Mutating a nanobody against a DUF3310 domain-containing protein

A histidine, able both to pack and to hydrogen-bond, projects from a mostly helical face of this DUF3310 domain-containing protein, with hydrophobic residues to one side and basic ones to the other. The binder is a nanobody. All structures and outcomes here come from computational prediction of the interface, not from measurement.

Target: MNHPVYKPKHYAKGPIECIDAVDVAISDLSGTEAHYTASAIQYLWRWKAKGGAEDLRKARWYIDRLIEKVDRR

Starting nanobody: EVQLVESGGGVVQPGGSLRLSCVASRIEVGAVNMAWYRQTPGNQRDWLATIYSTRNLVYADSVKGRFTVSRDNAKNTVYLQMNSLRPEDTALYYCRDEDNEYWGQGTLVTVSS

A model of the two together, with the target as the first chain:
């Protein structure tokens, strides 16, 4: 860590950033499927550092919307 | 409480462009997921685009390639650049803080020939 200009907390960088994980996960999705999937992943990625249980509830909400859409096909 | 104020709506001809602004207070737009929606009379609000705090961008199929979301953290503002506008883009446009579930008041866009 020789470039601390941004002053983020010293969490170890993982080998994958969330932006890349989401881009891969939605690469073959579009529209609301991409929206629900990206949202669920993003809330799961950050919940411990930010929203706690509320982020988990939001992730669940988006997963439920995605299931609903798939079941209606 | 979060306040979101949209602006930049107006009347434009088909094929034209507009840039909408959403100025936020009591949140940092870079720390939450921000989205744009639109609504026509008698219909529910349709999701258009989201800019995530992780910097990911996703778009509804109806606007992908024509609309671009961006933000300026220094001005605490989210933008919707709308190009190649069509009459069916006529609507009331809202920004939303997805994390805190607050809506702006909306700004009207009218696309007419």
């Amino acid at each position: 860590m020789n470039h601390p200009v941004y002053k983020p907390k010293h969490y170890a960088k993982g080998p994958i950033e969330c932006i890349d994980a989401v881009d891969v996960a939605i690469s073959d999705l579009s529209g609301t499927e991409a929206h629900y999937t990206a949202s669920a992943i993003q809330y799961l990625w950050r919940w411990k550092a930010k929203g706690g249980a509320e982020d988990l509830r939001k992730a669940r909400w988006y997963i439920d919307r995605l299931i609903e859409k798939v079941d209606r096909r | 409480e979060v306040q979101l104020v949209e602006s930049g709506g107006g009347v434009v001809q088909p094929g034209g462009s507009l840039r909408l602004s959403c100025v936020a207070s009591r949140i940092e737009v870079g720390a939450v997921n921000m989205a744009w929606y639109r609504q026509t009379p008698g219909n529910q609000r349709d999701w258009l685009a989201t800019i995530y705090s992780t910097r990911n961008l996703v778009y509804a199929d109806s606007v992908k390639g024509r609309f671009t979301v961006s933000r300026d953290n220094a001005k605490n503002t989210v933008y919707l650049q709308m190009n190649s506008l069509r009459p069916e883009d006529t609507a009331l446009y809202y920004c939303r803080d997805e994390d805190n579930e607050y809506w702006g008041q909306g700004t009207l866009v009218t696309v007419s020939s």

Numbering runs sequentially along each chain rather than following an antibody scheme. Mutated residues belong to the binder, and their contact partners to the target. Each mutant is made from, and compared with, the best design so far, called the incumbent.

1. In CDR1 and CDR3, A31 and E98 hydrogen-bond through their backbones to target K50 and K58, respectively. Does A31→S/E98→L help or harm binding? Result: It helps, by prediction, and this mutant becomes the incumbent. Both backbone bonds persist. Binder W47 gains packing against target G31 and T32, and binder T50 bonds to H35. The interface may settle more snugly, but neither mutation can be credited alone.

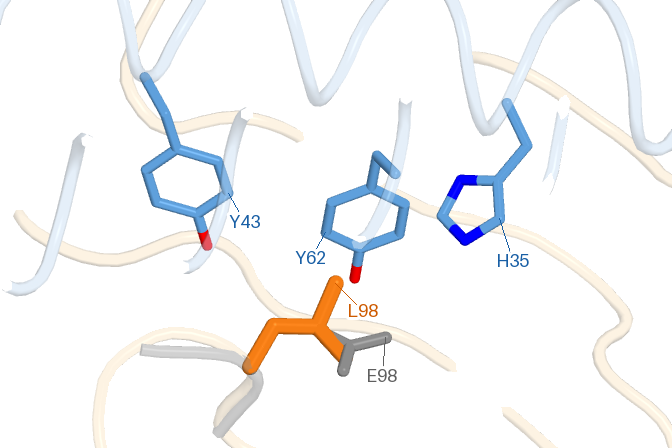
E98→L beside target H35, Y43 and Y62, with the old side chain gray, the new one orange and target residues blue. In every panel, a dashed line is a polar contact in that particular model; the text counts only contacts that most of the models share.

2. Y52 in CDR2 packs against target A38, S39 and Q42, and hydrogen-bonds to the S39 side chain and the backbones of H35 and S39. How does Y52→K affect the bound state? Result: The modelled complex is greatly destabilised. Lysine bonds to S39 and Q42 but loses the backbone bonds and S39 packing, and binder T50 releases H35. A flexible chain probably cannot replace a rigid ring that positions a hydroxyl.

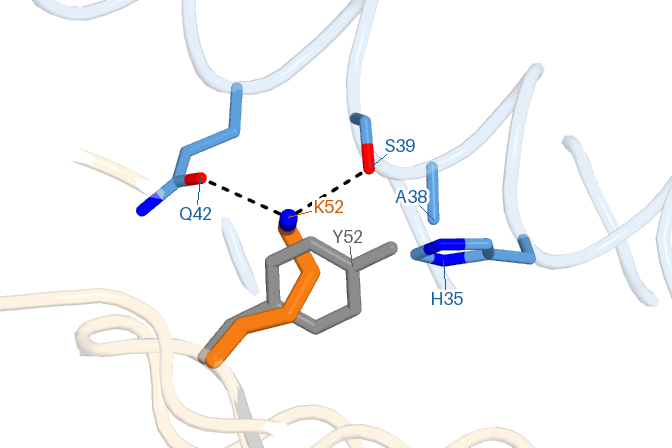
Y52→K with target H35, A38, S39 and Q42.

3. E28 in CDR1 has no steady contact. D99 in CDR3 forms salt bridges with target R46 and K50, and bonds to Y43 and, through its backbone, K58. Is E28→T/D99→T enhancing, neutral or detrimental? Result: Strongly detrimental to predicted affinity. No reliable binding arrangement emerges. Threonine cannot form those salt bridges, though the paired mutations leave the cause open.

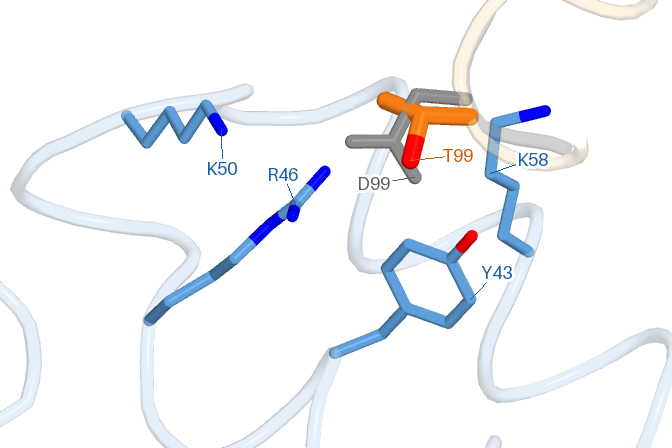
D99→T laid onto the incumbent's pose, with target Y43, R46, K50 and K58.

4. S53 in CDR2 hydrogen-bonds to target Y11 and Q42, while the L98 backbone bonds to K58. Will S53→P/L98→I bind worse? Result: Yes, it is expected to. P53 only grazes Q42, and I98 merely brushes H35, Y43, K58 and Y62. Proline lacks a hydroxyl and isoleucine branches near the backbone, so either could disturb the bonding.

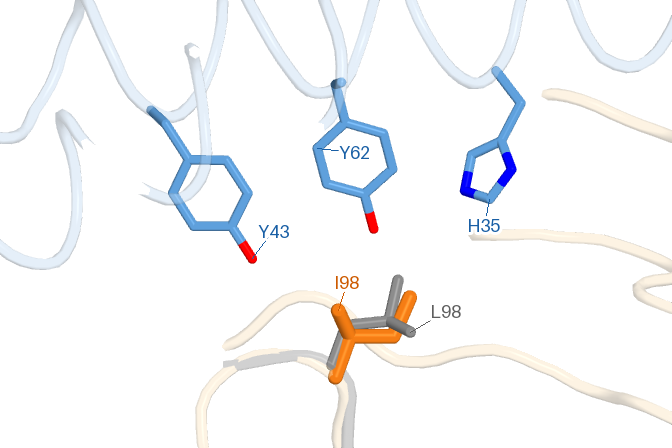
L98→I with target H35, Y43 and Y62.

5. N56 in CDR2 packs against target I19 and V22, bonding to D23 and the I19 backbone. E101 in CDR3 pairs with target K58 but lies near the like-charged E54. True or false: N56→R/E101→D impairs recognition? Result: True, as modelled. R56 gains a salt bridge with D23 and still touches I19, but loses V22 and the backbone bond. D101 scarcely reaches K58, and binder V58 leaves A34. The new charge pair apparently cannot repay these losses.

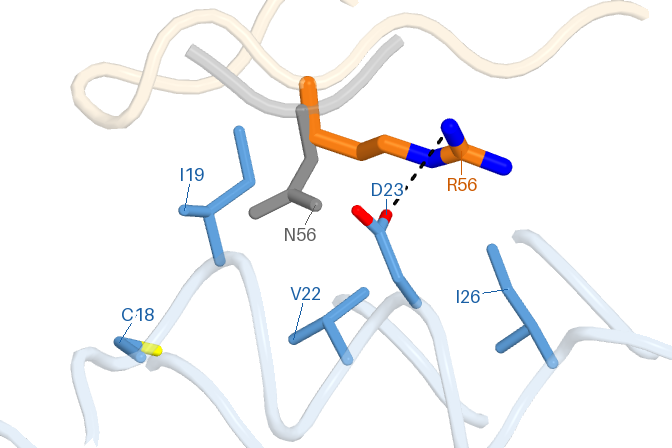
N56→R with target C18, I19, V22, D23 and I26.

6. In CDR2, T54 packs against target Y11, C18 and Q42, and V58 against A34 and H35. Is T54→S/V58→A a help or a harm? Result: A predicted harm. S54 retains only C18, and A58 only H35. Both mutations remove carbon, which probably loosens the packing.

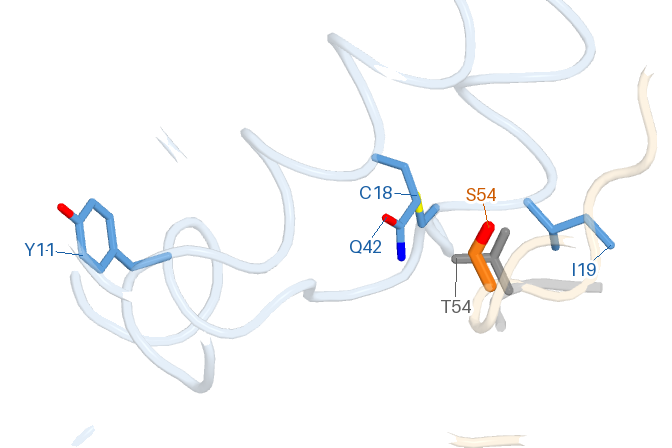
T54→S with target Y11, C18, I19 and Q42.

7. E28 lacks a steady partner, while E101 sits near target E54 and pairs with K58. What does E28→T/E101→D do to the bound state? Result: Its computed stability is essentially unaltered, and the incumbent stays. Neither new residue holds a steady contact. Losing attraction to K58 may be offset by escaping repulsion from E54.

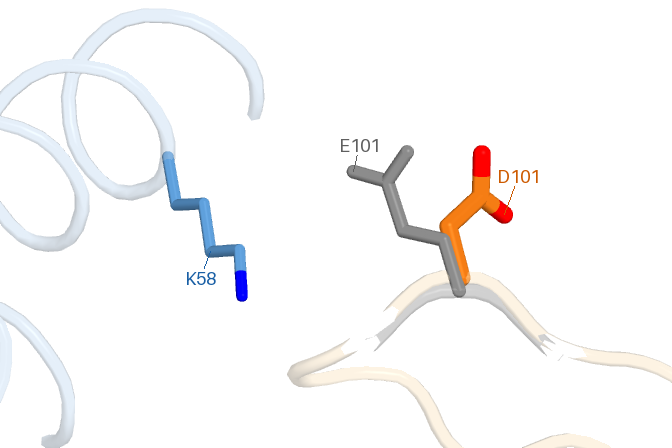
E101→D with target K58.

8. N56 rests against target I19 and V22, with hydrogen bonds to D23 and the I19 backbone. How should N56→L be classed for affinity? Result: Enhancing, by prediction, and this mutant is the new incumbent. Leucine gives up both bonds but keeps the packing. A similarly sized nonpolar side chain probably suits this hydrophobic patch better than an amide, which is costly to strip of water.

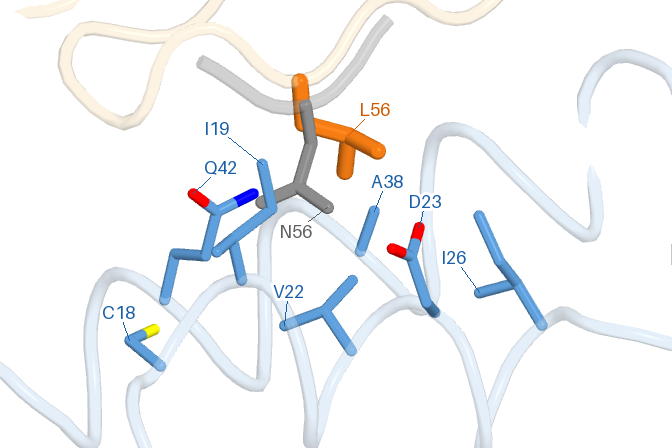
N56→L with target C18, I19, V22, D23, I26, A38 and Q42.

9. Y52 packs on target A38, S39 and Q42 and bonds to S39 and the H35 backbone. D99 now engages Y43, R46 and K58. Does Y52→F/D99→F bind worse? Result: Yes, far worse in the prediction. The mutant finds no dependable pose. A hydroxyl and a carboxylate disappear together, so their contributions cannot be separated.

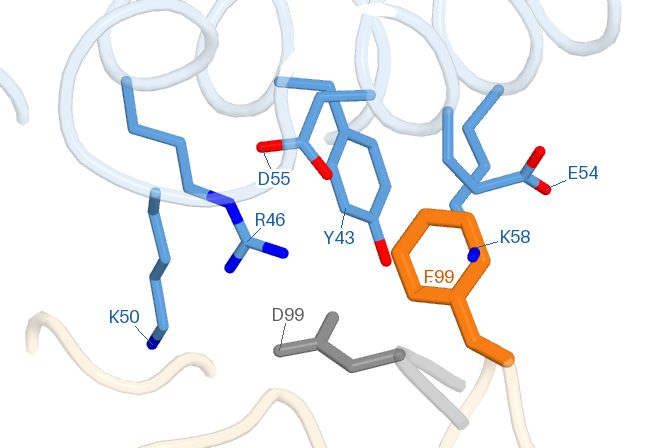
D99→F laid onto the incumbent's pose, with target Y43, R46, K50, E54, D55 and K58.

10. D99 pairs with target R46 and bonds to Y43 and K58. Is it true that D99→Y impairs recognition? Result: True, and the predicted impairment is severe. No convincing pose is found, this time after a single mutation. A bulky neutral ring is presumably a poor substitute for a compact acid among basic residues.

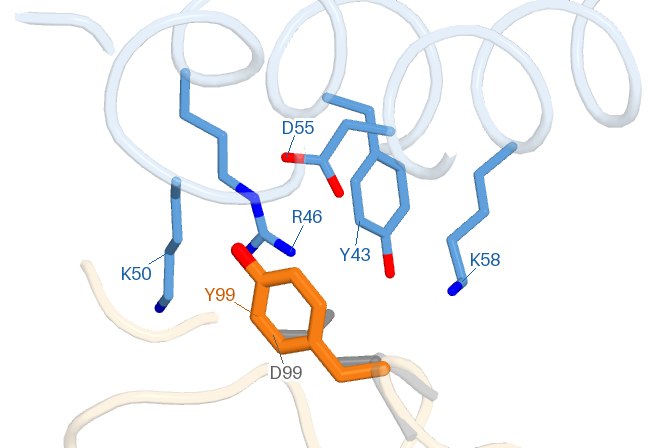
D99→Y laid onto the incumbent's pose, with target Y43, R46, K50, D55 and K58.

11. The S31 backbone bonds to target K50, and binder V58 packs against A34 and H35. Does S31→T/V58→N help or harm? Result: It greatly harms predicted binding. Yet T31 keeps its bond, N58 keeps the packing and bonds to the A34 backbone, and binder T50 and Y52 add contacts with H35. The contacts do not explain the decline, although burying an amide may be costly.

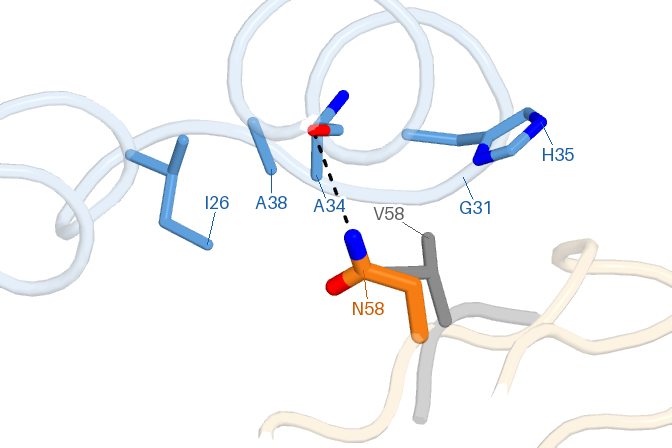
V58→N with target I26, G31, A34, H35 and A38.

12. T50 in CDR2 hydrogen-bonds to target H35, while Y52 bonds to S39 and the H35 backbone and packs on A38, S39 and Q42. How does the bound state respond to T50→V/Y52→H? Result: It is sharply destabilised in the model. V50 packs on H35, and H52 keeps its packing but bonds only to Q42. Binder W47 switches its bond from H35 to T32. Despite some added packing elsewhere, the lost bonds around H35 may be decisive.

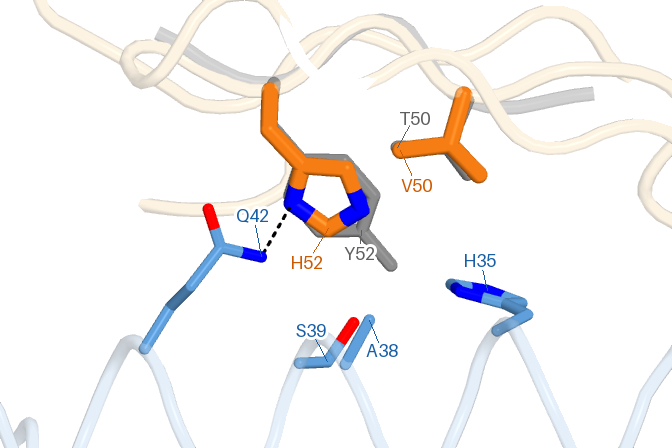
T50→V/Y52→H with target H35, A38, S39 and Q42.

13. R55 in CDR2 only skims target I19, while L56 packs against I19 and V22. Does R55→Y/L56→W enhance affinity, reduce it or leave it alone? Result: Predicted affinity falls steeply. No trustworthy pose appears. Two large rings may crowd the patch, but neither is tested alone.

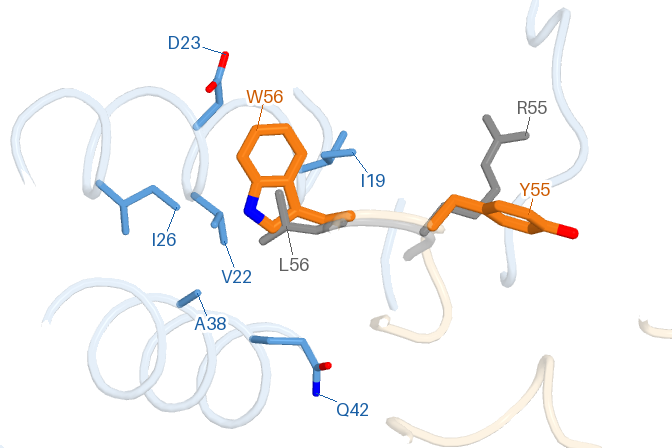
R55→Y/L56→W with target I19, V22, D23, I26, A38 and Q42.

14. Y52 lies across target A38, S39 and Q42, bonding to S39 and the H35 backbone. Is Y52→I going to bind worse? Result: Yes, it is computed to be much worse. Isoleucine touches only Q42. Binder W47, T54 and D61 lose hydrogen bonds, while N33 and L98 gain them. Hydrophobicity alone seems insufficient without tyrosine's reach and hydroxyl.

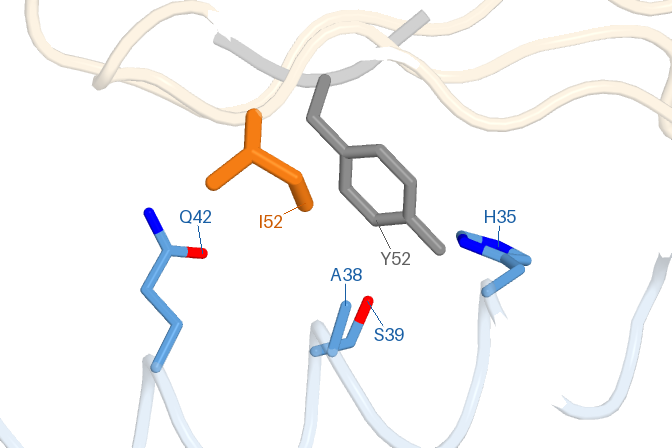
Y52→I with target H35, A38, S39 and Q42.

15. D99 has its salt bridge with target R46 and bonds to Y43 and K58. True or false: D99→E impairs recognition? Result: True, with a large predicted loss. Glutamate keeps the salt bridge but neither hydrogen bond, and binder E101 shifts away from E54 and stops packing on K58. The extra methylene probably upsets the geometry, so charge alone appears insufficient.

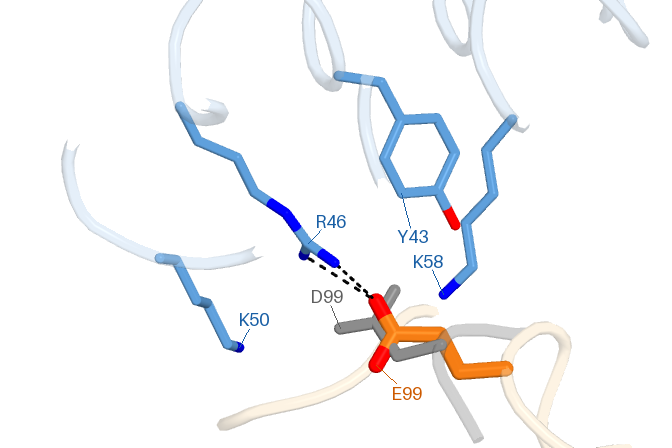
D99→E with target Y43, R46, K50 and K58.

16. Binder T50 hydrogen-bonds to target H35. Does T50→L help or harm binding? Result: It is predicted to harm it badly. The complex cannot be modelled with confidence. Leucine lacks the hydroxyl and may be too large for the space beside H35.

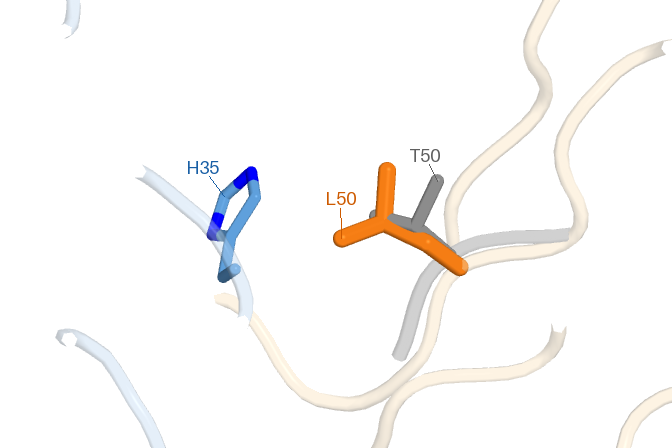
T50→L with target H35.

The best design overall is mutant 8, carrying A31→S/E98→L/N56→L. It is predicted to bind better than the start, with moderate confidence in the modelled interface.

Final nanobody: EVQLVESGGGVVQPGGSLRLSCVASRIEVGSVNMAWYRQTPGNQRDWLATIYSTRLLVYADSVKGRFTVSRDNAKNTVYLQMNSLRPEDTALYYCRDLDNEYWGQGTLVTVSS

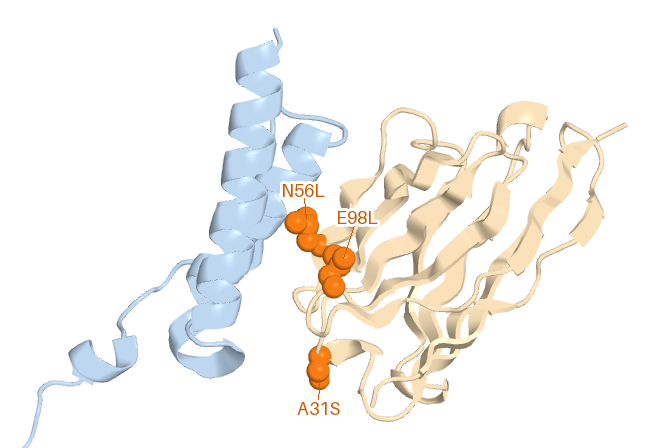
The whole final complex, with the target pale blue, the binder pale orange and side chains that differ from the start as orange spheres.

The predictions favor a binder that surrounds target H35 with W47, a small hydroxyl-bearing T50 and a nonpolar V58. They favor tyrosine at binder position 52, packing along target A38, S39 and Q42 while hydrogen-bonding, and aspartate at 99, with the charge and length to engage R46, Y43 and K58. Target I19 and V22 appear to prefer a medium-sized hydrophobic partner, leucine, at 56.

The predictions argue against replacing Y52 or D99, even conservatively, and against leucine at 50. On weaker evidence from paired mutations, they also discourage very large residues at 56, proline at 53 and trimming the side chains at 54 and 58. Binder positions 28 and 101 look more forgiving.